A binder for this site on the ferric uptake regulation protein had to cover a chemically mixed surface, where prolines and tyrosines offered nonpolar contact among both acidic and basic side chains. The problem was to cover the nonpolar patches while giving nearby charges suitable partners. None of the binders was made or assayed; all structures and binding effects are predictions.

Target sequence: MQHCDHSASTAELIANAEQRCLQRGTRFTPIRRRVFELISKAPGALKAYDLLDQLSDEHAAARPPTVYRALDFLIEQGLVHRIESLNAFIACSCPDHRSQFQLMICEQCGHVEELHDTRLVDMLEQVAQEQQFRLHRQTIELYGLCRRCQSGSPLNVY

Starting minibinder, 64 residues: MKLSKSEREKKLREFKEDLEDIIEKYAGRLERAREEGKDSPFAIRKILRDFIHYLKVAILWFKR

This is the structural model for those sequences.
Amino acid sequence: MQHCDHSASTAELIANAEQRCLQRGTRFTPIRRRVFELISKAPGALKAYDLLDQLSDEHAAARPPTVYRALDFLIEQGLVHRIESLNAFIACSCPDHRSQFQLMICEQCGHVEELHDTRLVDMLEQVAQEQQFRLHRQTIELYGLCRRCQSGSPLNVY
Amino acid sequence: MKLSKSEREKKLREFKEDLEDIIEKYAGRLERAREEGKDSPFAIRKILRDFIHYLKVAILWFKR
Repeated sequence: MQHCDHSASTAELIANAEQRCLQRGTRFTPIRRRVFELISKAPGALKAYDLLDQLSDEHAAARPPTVYRALDFLIEQGLVHRIESLNAFIACSCPDHRSQFQLMICEQCGHVEELHDTRLVDMLEQVAQEQQFRLHRQTIELYGLCRRCQSGSPLNVY
Repeated sequence: MKLSKSEREKKLREFKEDLEDIIEKYAGRLERAREEGKDSPFAIRKILRDFIHYLKVAILWFKR
């Protein structure tokens, strides 16, 4: 069964990121690491301004280019996904499958879970081929209620 | 809370520098897209949307 291990700790995600950068010959600088750490620790997706705000608490000189240069690097390395509909960022659990993932987004708490379900990927590839459409990228965003919000709300049936 | 005059002048200068960087970045992306033949209306709109998002962050920084 296909897995993206979303249970990895922040420390494990950072260690994996360092290894990936080393293997690709790129530099995982302190600022790049810190931005990745902030994204990895967040319970949901972070927006660029949230990153700037948190980074400014530690680095008074942080400005928007500081954040965007780090984000560009992290996305290029496959360490972070940009969620287009939210204009927000999450840590990537499966860098090698960054163009074929699905996101489950809780409408109540904002929790985002990444998964790579090959059944969905294969089905969309087949549908595209039947329509003679060359598929270059797929992004699936599913909105609903996470397990936690379902169990704690009288409105779970919605 | 009021910044001093010198602090306001510095922040304005930094803001202008950042805006120039944003413009140069996205002008470069548009030119590259044109040179590579990847400049469909869809692709251009995405580049411009990304530019607007970045610009909003710069404006929010300036207002704080």

The binder met the target with two helices. In the first, E14, E17 and D18 gathered around target R63, and K25 paired with target D72. The second laid Y54, V57, L60 and W61 across a patch formed by target Y49, L52, P64 and Y68, with polar contacts at either end. A script chose the swaps, applying each set to the best design so far. Every swap below refers to a binder residue.

## Step 1: positions 14, 25 and 61

With E14→K, K25→L and W61→R, the predicted grip on the target was far looser than before. No reliable bound arrangement emerged, so only the original contacts offered clues. Lysine put a positive charge where E14 had touched target R63, and leucine could not keep the salt bridge to target D72. Arginine replaced a large ring that had rested on target L52, R63 and P64. Any of these could have contributed, and the starting design was kept.

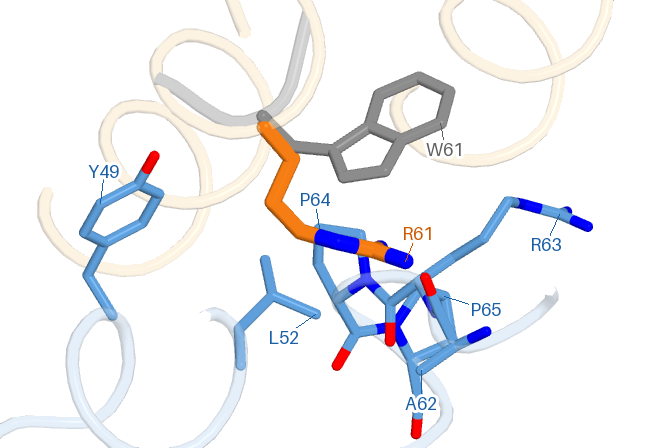
W61→R, laid onto the earlier design's pose near target L52, R63 and P64, with the old side chain gray, the new one orange and target residues blue. These views use one predicted model apiece and draw its polar contacts as dashes; the text follows the consensus of the predictions, so the two can differ.

## Step 2: positions 25, 54 and 57

One would expect the variant with K25→L, Y54→H and V57→I to bind more weakly than the best design so far. L25 lost the salt bridge to target D72, although binder R29 took up that partner. H54 stayed against target P64 and Y68 and hydrogen-bonded to the P64 backbone, while I57 kept valine's neighbors. With so much preserved, the contacts did not clearly explain the decline. The swaps were dropped.

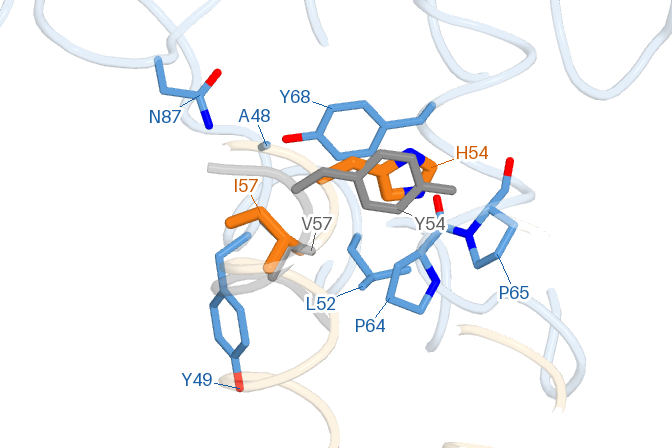
V57→I and Y54→H beside target Y49, P64 and Y68.

## Step 3: positions 14, 53 and 54

Together, E14→W, H53→N and Y54→V weakened predicted affinity. W14 still lay against target R63, but the neighboring salt bridge from binder E17 disappeared. On the second helix, N53 only grazed target N87, to which histidine had hydrogen-bonded, and V54 reached target Y68 but not P64. The losses were spread over both helices, and the set was discarded.

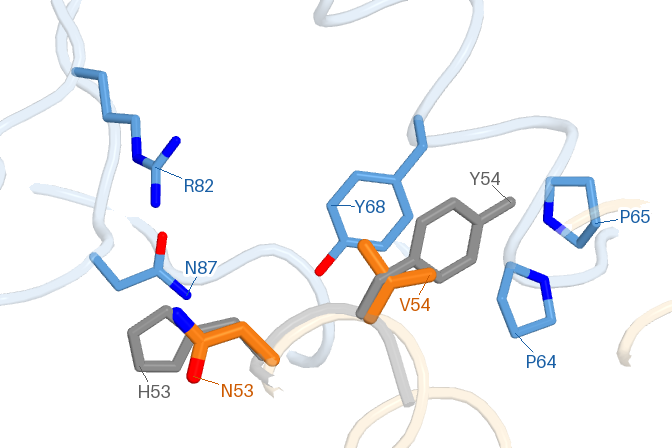
H53→N and Y54→V near target P64, Y68 and N87.

## Step 4: positions 50, 57 and 64

The variant carrying D50→I, V57→A and R64→Y was predicted to engage the target much less strongly than the best design so far. It could not be placed on the target with confidence. D50 had formed a salt bridge with target R82, and the terminal R64 another with target D53; neither replacement carried a charge. Alanine also offered less surface than valine to target Y49, P64 and Y68. None was retained.

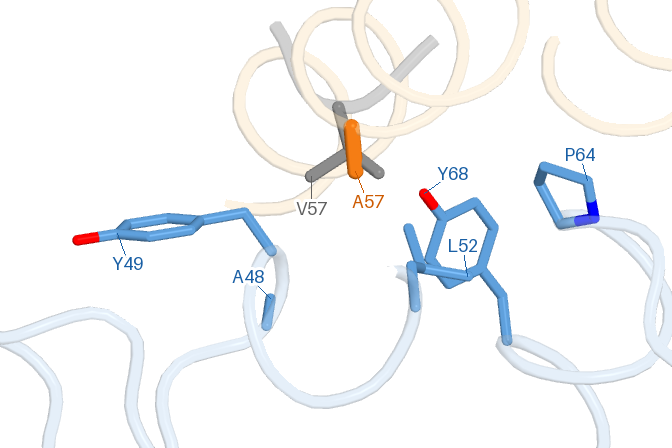
V57→A among target Y49, P64 and Y68.

## Step 5: positions 18, 46 and 64

For D18→E, K46→R and R64→I, computed affinity declined steeply. The bound position was again uncertain. The first two swaps preserved charge but altered reach, at D18 beside target R63 and P65, and at K46 beside target R82 and E84. Isoleucine removed the charge that had paired with target D53. Their separate effects were unresolved, and all were dropped.

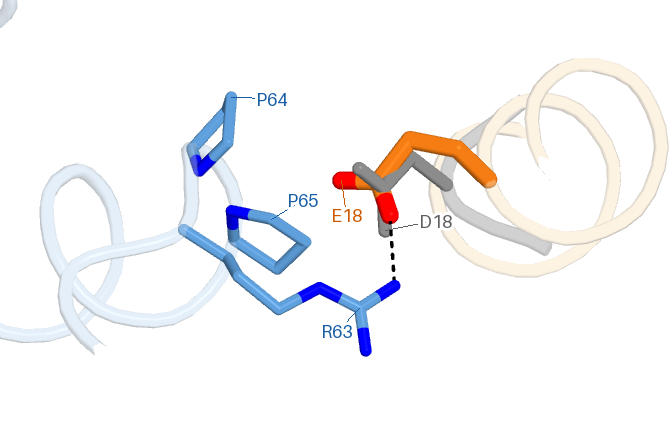
D18→E beside target R63, P64 and P65.

## Step 6: positions 53, 54 and 61

After H53→L, Y54→K and W61→V, the modelled grip was much looser than before. No dependable complex was obtained. Leucine could not reproduce histidine's hydrogen bond to target N87, lysine brought a charge toward target P64 and Y68, and valine was too small to span tryptophan's footprint. These changes along the second helix plausibly disrupted the central contact, and the starting design remained in place.

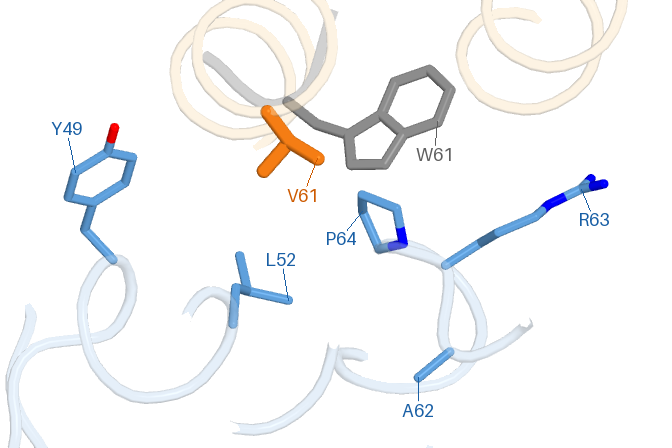
W61→V near target L52, R63 and P64.

## Step 7: position 54

One would expect the Y54→V variant to bind about as tightly as the best design so far. Valine kept contact with target Y68 and gave up P64, while binder A58 met P64 and binder D21 met target P65. The aromatic ring thus appeared dispensable, which suggested that the decline in step 3 involved the swaps at 14 or 53. The swap was not adopted.

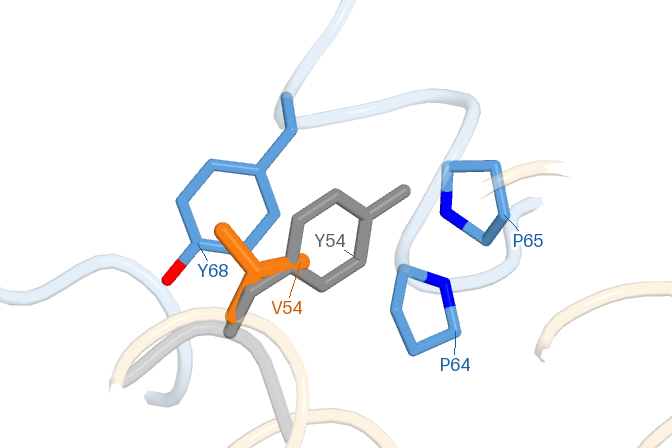
Y54→V beside target P64, P65 and Y68.

## Step 8: positions 14, 57 and 60

The combination of E14→F, V57→T and L60→A lowered predicted affinity. F14 lay against target R63 and, as with tryptophan there, the salt bridge from binder E17 was lost. T57 hydrogen-bonded to target Y68 but no longer touched Y49, and A60 met Y49 with a much smaller side chain. Thinner nonpolar cover of that tyrosine may have added to the cost. The set was not kept.

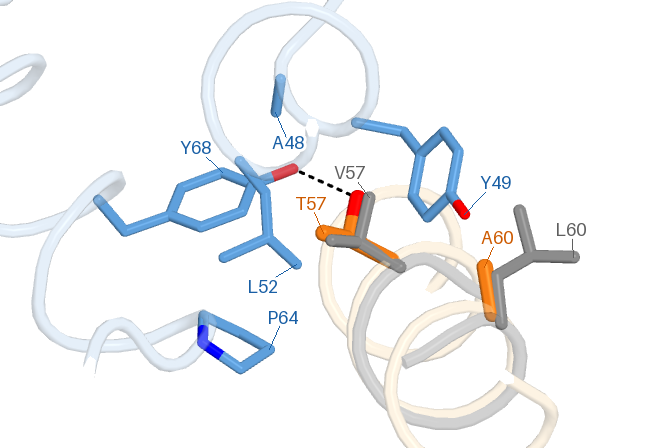
V57→T and L60→A near target Y49, P64 and Y68.

## Step 9: position 64

The R64→Y variant was modelled as engaging the target less strongly than the best design so far. Arginine at the binder's C-terminus had paired with target D53, whereas tyrosine merely brushed target Y49. This isolated swap pointed to a useful salt bridge, whose loss probably also contributed in steps 4 and 5. R64 stayed.

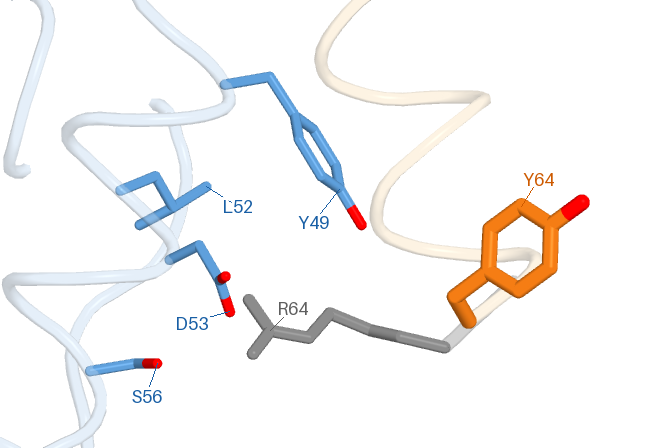
R64→Y near target Y49 and D53.

## Step 10: position 54

For the Y54→E variant, predicted affinity improved. Glutamate touched target Y68 but not P64, and binder V57 lost contact with target Y49. Elsewhere, binder R29 paired with target D72, binder R49 paired with target E84, and binder D21 met target P65. Binder K46 also no longer sat near the like-charged target R82.

Valine had brought no gain here, so removing bulk seemed an insufficient explanation. The acid may have suited this arginine-rich surface, or allowed a seating with better charge pairing, although it formed no salt bridge itself. This variant became the best design so far.

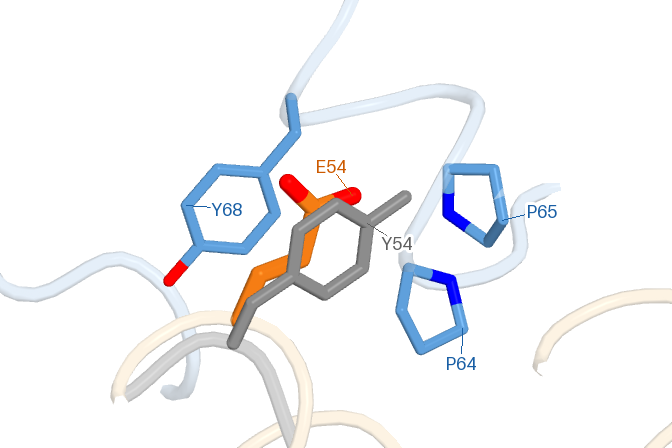
Y54→E beside target P64, P65 and Y68.

## Step 11: positions 29, 46 and 54

With R29→K, K46→R and E54→Y, the predicted grip was looser than before. K29, on the first helix, did not hold target D72. R46 kept the salt bridge to target E84 but approached the like-charged target R137. Tyrosine regained target P64, while binder D21 lost target P65. Reversing the previous gain probably accounted for some of the decline, and the E54 design was retained.

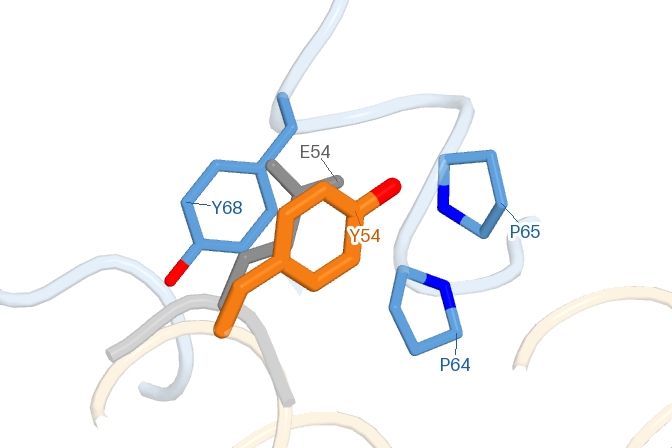
E54→Y beside target P64, P65 and Y68.

## Step 12: position 53

One would expect the H53→D variant to bind roughly as tightly as the best design so far. In that design, histidine hydrogen-bonded to target R82 and N87. Aspartate left N87 and formed a salt bridge with R82, apparently an even exchange of polar contacts. H53 was kept.

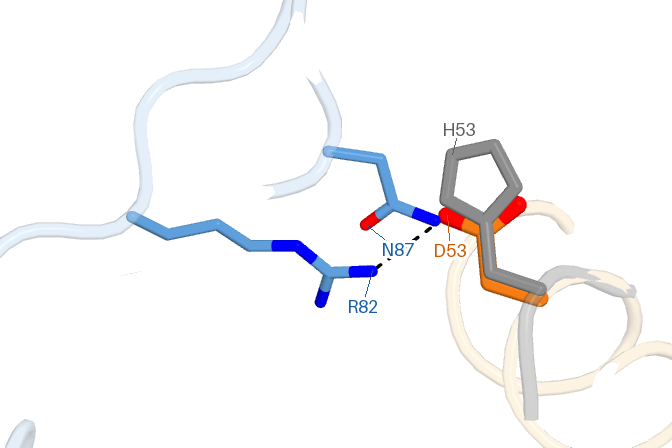
H53→D beside target R82 and N87.

## Step 13: positions 21, 29 and 54

Together, D21→R, R29→K and E54→Q greatly weakened predicted affinity. On the first helix, D21 had paired with target R69; arginine lost that bridge and sat near target R63, where repulsion was likely. K29 again lacked a lasting contact, and Q54 touched target Y68 without glutamate's charge. The bridge from binder R49 to target E84 also vanished. The pattern was consistent with a need for acids on this face, and the swaps were discarded.

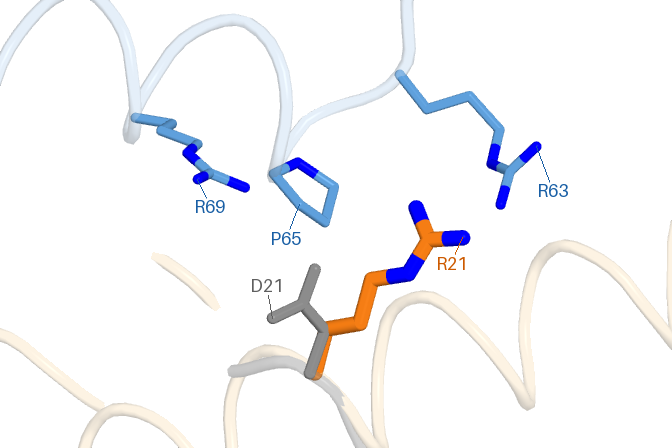
D21→R near target R63, P65 and R69.

## Step 14: position 50

The D50→Y variant was predicted to engage the target about as strongly as the best design so far. Aspartate, on the second helix, had paired with target R82 while lying close to the like-charged E84. Tyrosine rested on both and hydrogen-bonded to E84. Binder H53 lost its bond to R82, and binder E54 approached the acidic target D72. Gains and losses seemed to cancel, and the swap was not adopted.

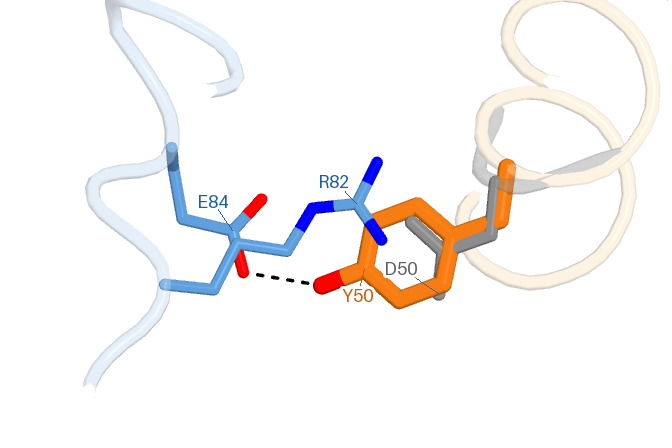
D50→Y beside target R82 and E84.

## Step 15: positions 14, 49 and 64

For E14→R, R49→K and R64→Y, computed affinity fell sharply. R14 turned a salt bridge with target R63 into an encounter between like charges. K49 scarcely reached target E84, arginine's former partner, and Y64 again gave up target D53. Charge pairing thus suffered across the interface, though only the swap at 64 had been examined alone. None was carried forward.

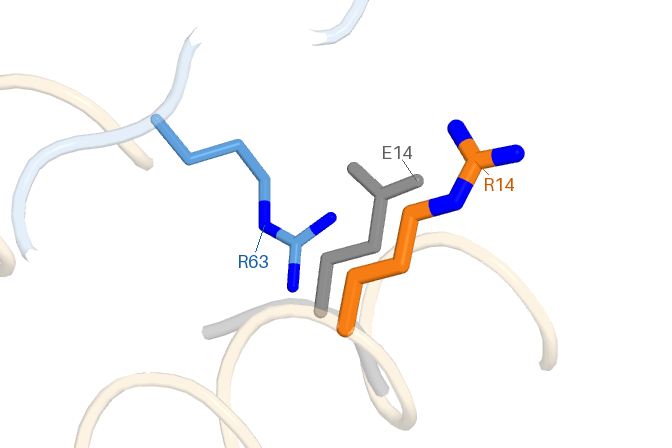
E14→R beside target R63.

## Step 16: position 51

After F51→S, the modelled grip was essentially no tighter or looser than before. Although on the second helix, neither side chain made sustained contact with the target, which probably explained the indifference. The result did not establish whether the binder's fold would tolerate losing the ring, and F51 was kept.

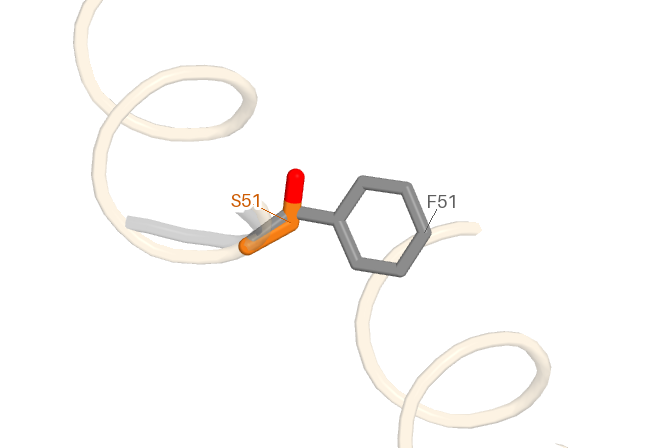
F51→S, with no target residue close enough to be drawn.

## Step 17: positions 21, 40 and 50

One would expect the variant with D21→E, S40→T and D50→Y to bind more tightly than the best design so far. E21 kept aspartate's contact with target P65 and its salt bridge to R69. Position 40, in the connecting loop, stayed clear of the target. Y50 again lay on target R82 and E84, hydrogen-bonding to the latter. Binder V57 regained target Y49, although binder K46 neared the like-charged target R137.

Because D50→Y alone had made little difference, the gain presumably required at least one companion swap. Glutamate's longer reach was a possible factor, but the contacts did not settle this. All three swaps were carried forward.

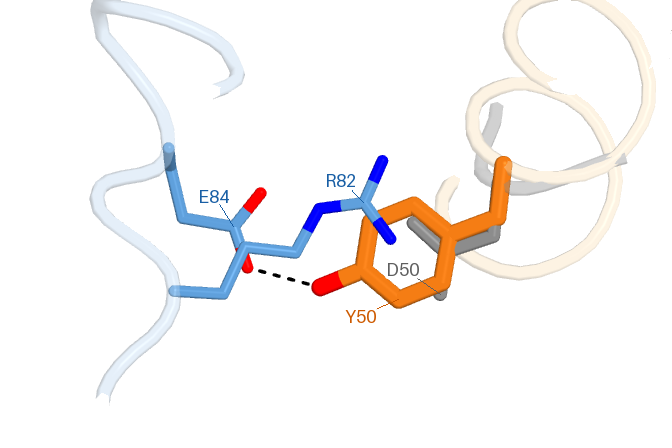
D50→Y against target R82 and E84.

## Step 18: positions 25, 50 and 53

The combination of K25→Y, Y50→D and H53→E left predicted affinity about as it was. Y25 exchanged the salt bridge to target D72 for a hydrogen bond and leaned on target R69. D50 restored the pairing with target R82, while E53 hydrogen-bonded to target N87 and gave up histidine's contacts with Y68. Binder E54 replaced E21 as the partner of R69, and binder R29 lost D72. These exchanges appeared to balance, and the swaps were not adopted.

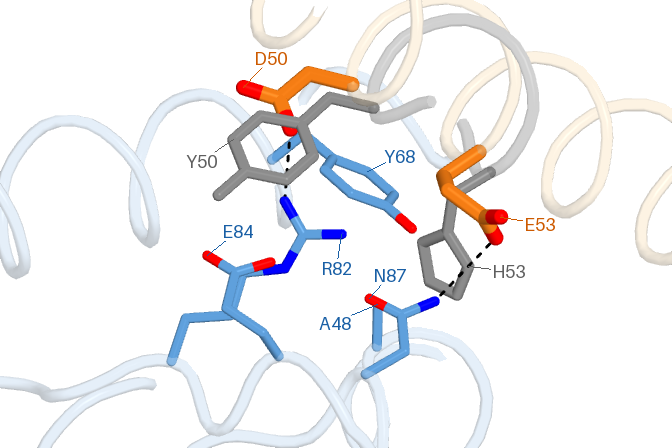
H53→E and Y50→D near target Y68, R82, E84 and N87.

## The resulting design

The best design overall came from step 17 and carried D21→E, S40→T, D50→Y and Y54→E. It was predicted to bind far more tightly than the starting design, with a confidently modelled interface.

Final sequence: MKLSKSEREKKLREFKEDLEEIIEKYAGRLERAREEGKDTPFAIRKILRYFIHELKVAILWFKR

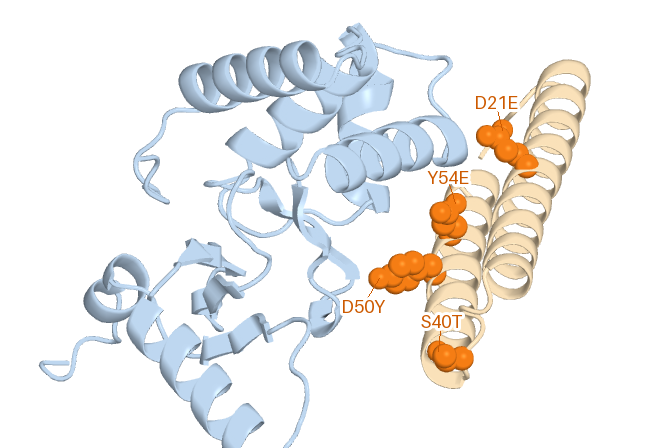
The whole final complex, with the target pale blue, the binder pale orange and side chains that differ from the start as orange spheres.

## What the predictions favor

The predictions favored a nonpolar center bordered by matched charges. Binder V57, A58, L60 and W61 covered the patch around target Y49, L52, P64 and Y68. Variants that shrank 57, 60 or 61, or made 57 or 61 polar, fared worse, though always alongside other swaps.

On the first helix, acids at binder positions 14, 17, 18 and 21 complemented target R63 and R69. Binder K25 and R29 met target D72, R49 met target E84, and R64 met target D53. The clearest single-swap evidence supported arginine at 64 and glutamate at 54, where valine only matched tyrosine. Position 50 accepted aspartate or tyrosine, and 53 accepted histidine or an acid, all able to make polar contacts with the target strands around R82 and N87.

The predictions argued against positive charge at 14 or 21 and against losing the charge at 64. More tentatively, they disfavored aromatic residues at 14 and lysine in place of arginine at 29 or 49, where the shorter side chain did not maintain the salt bridge.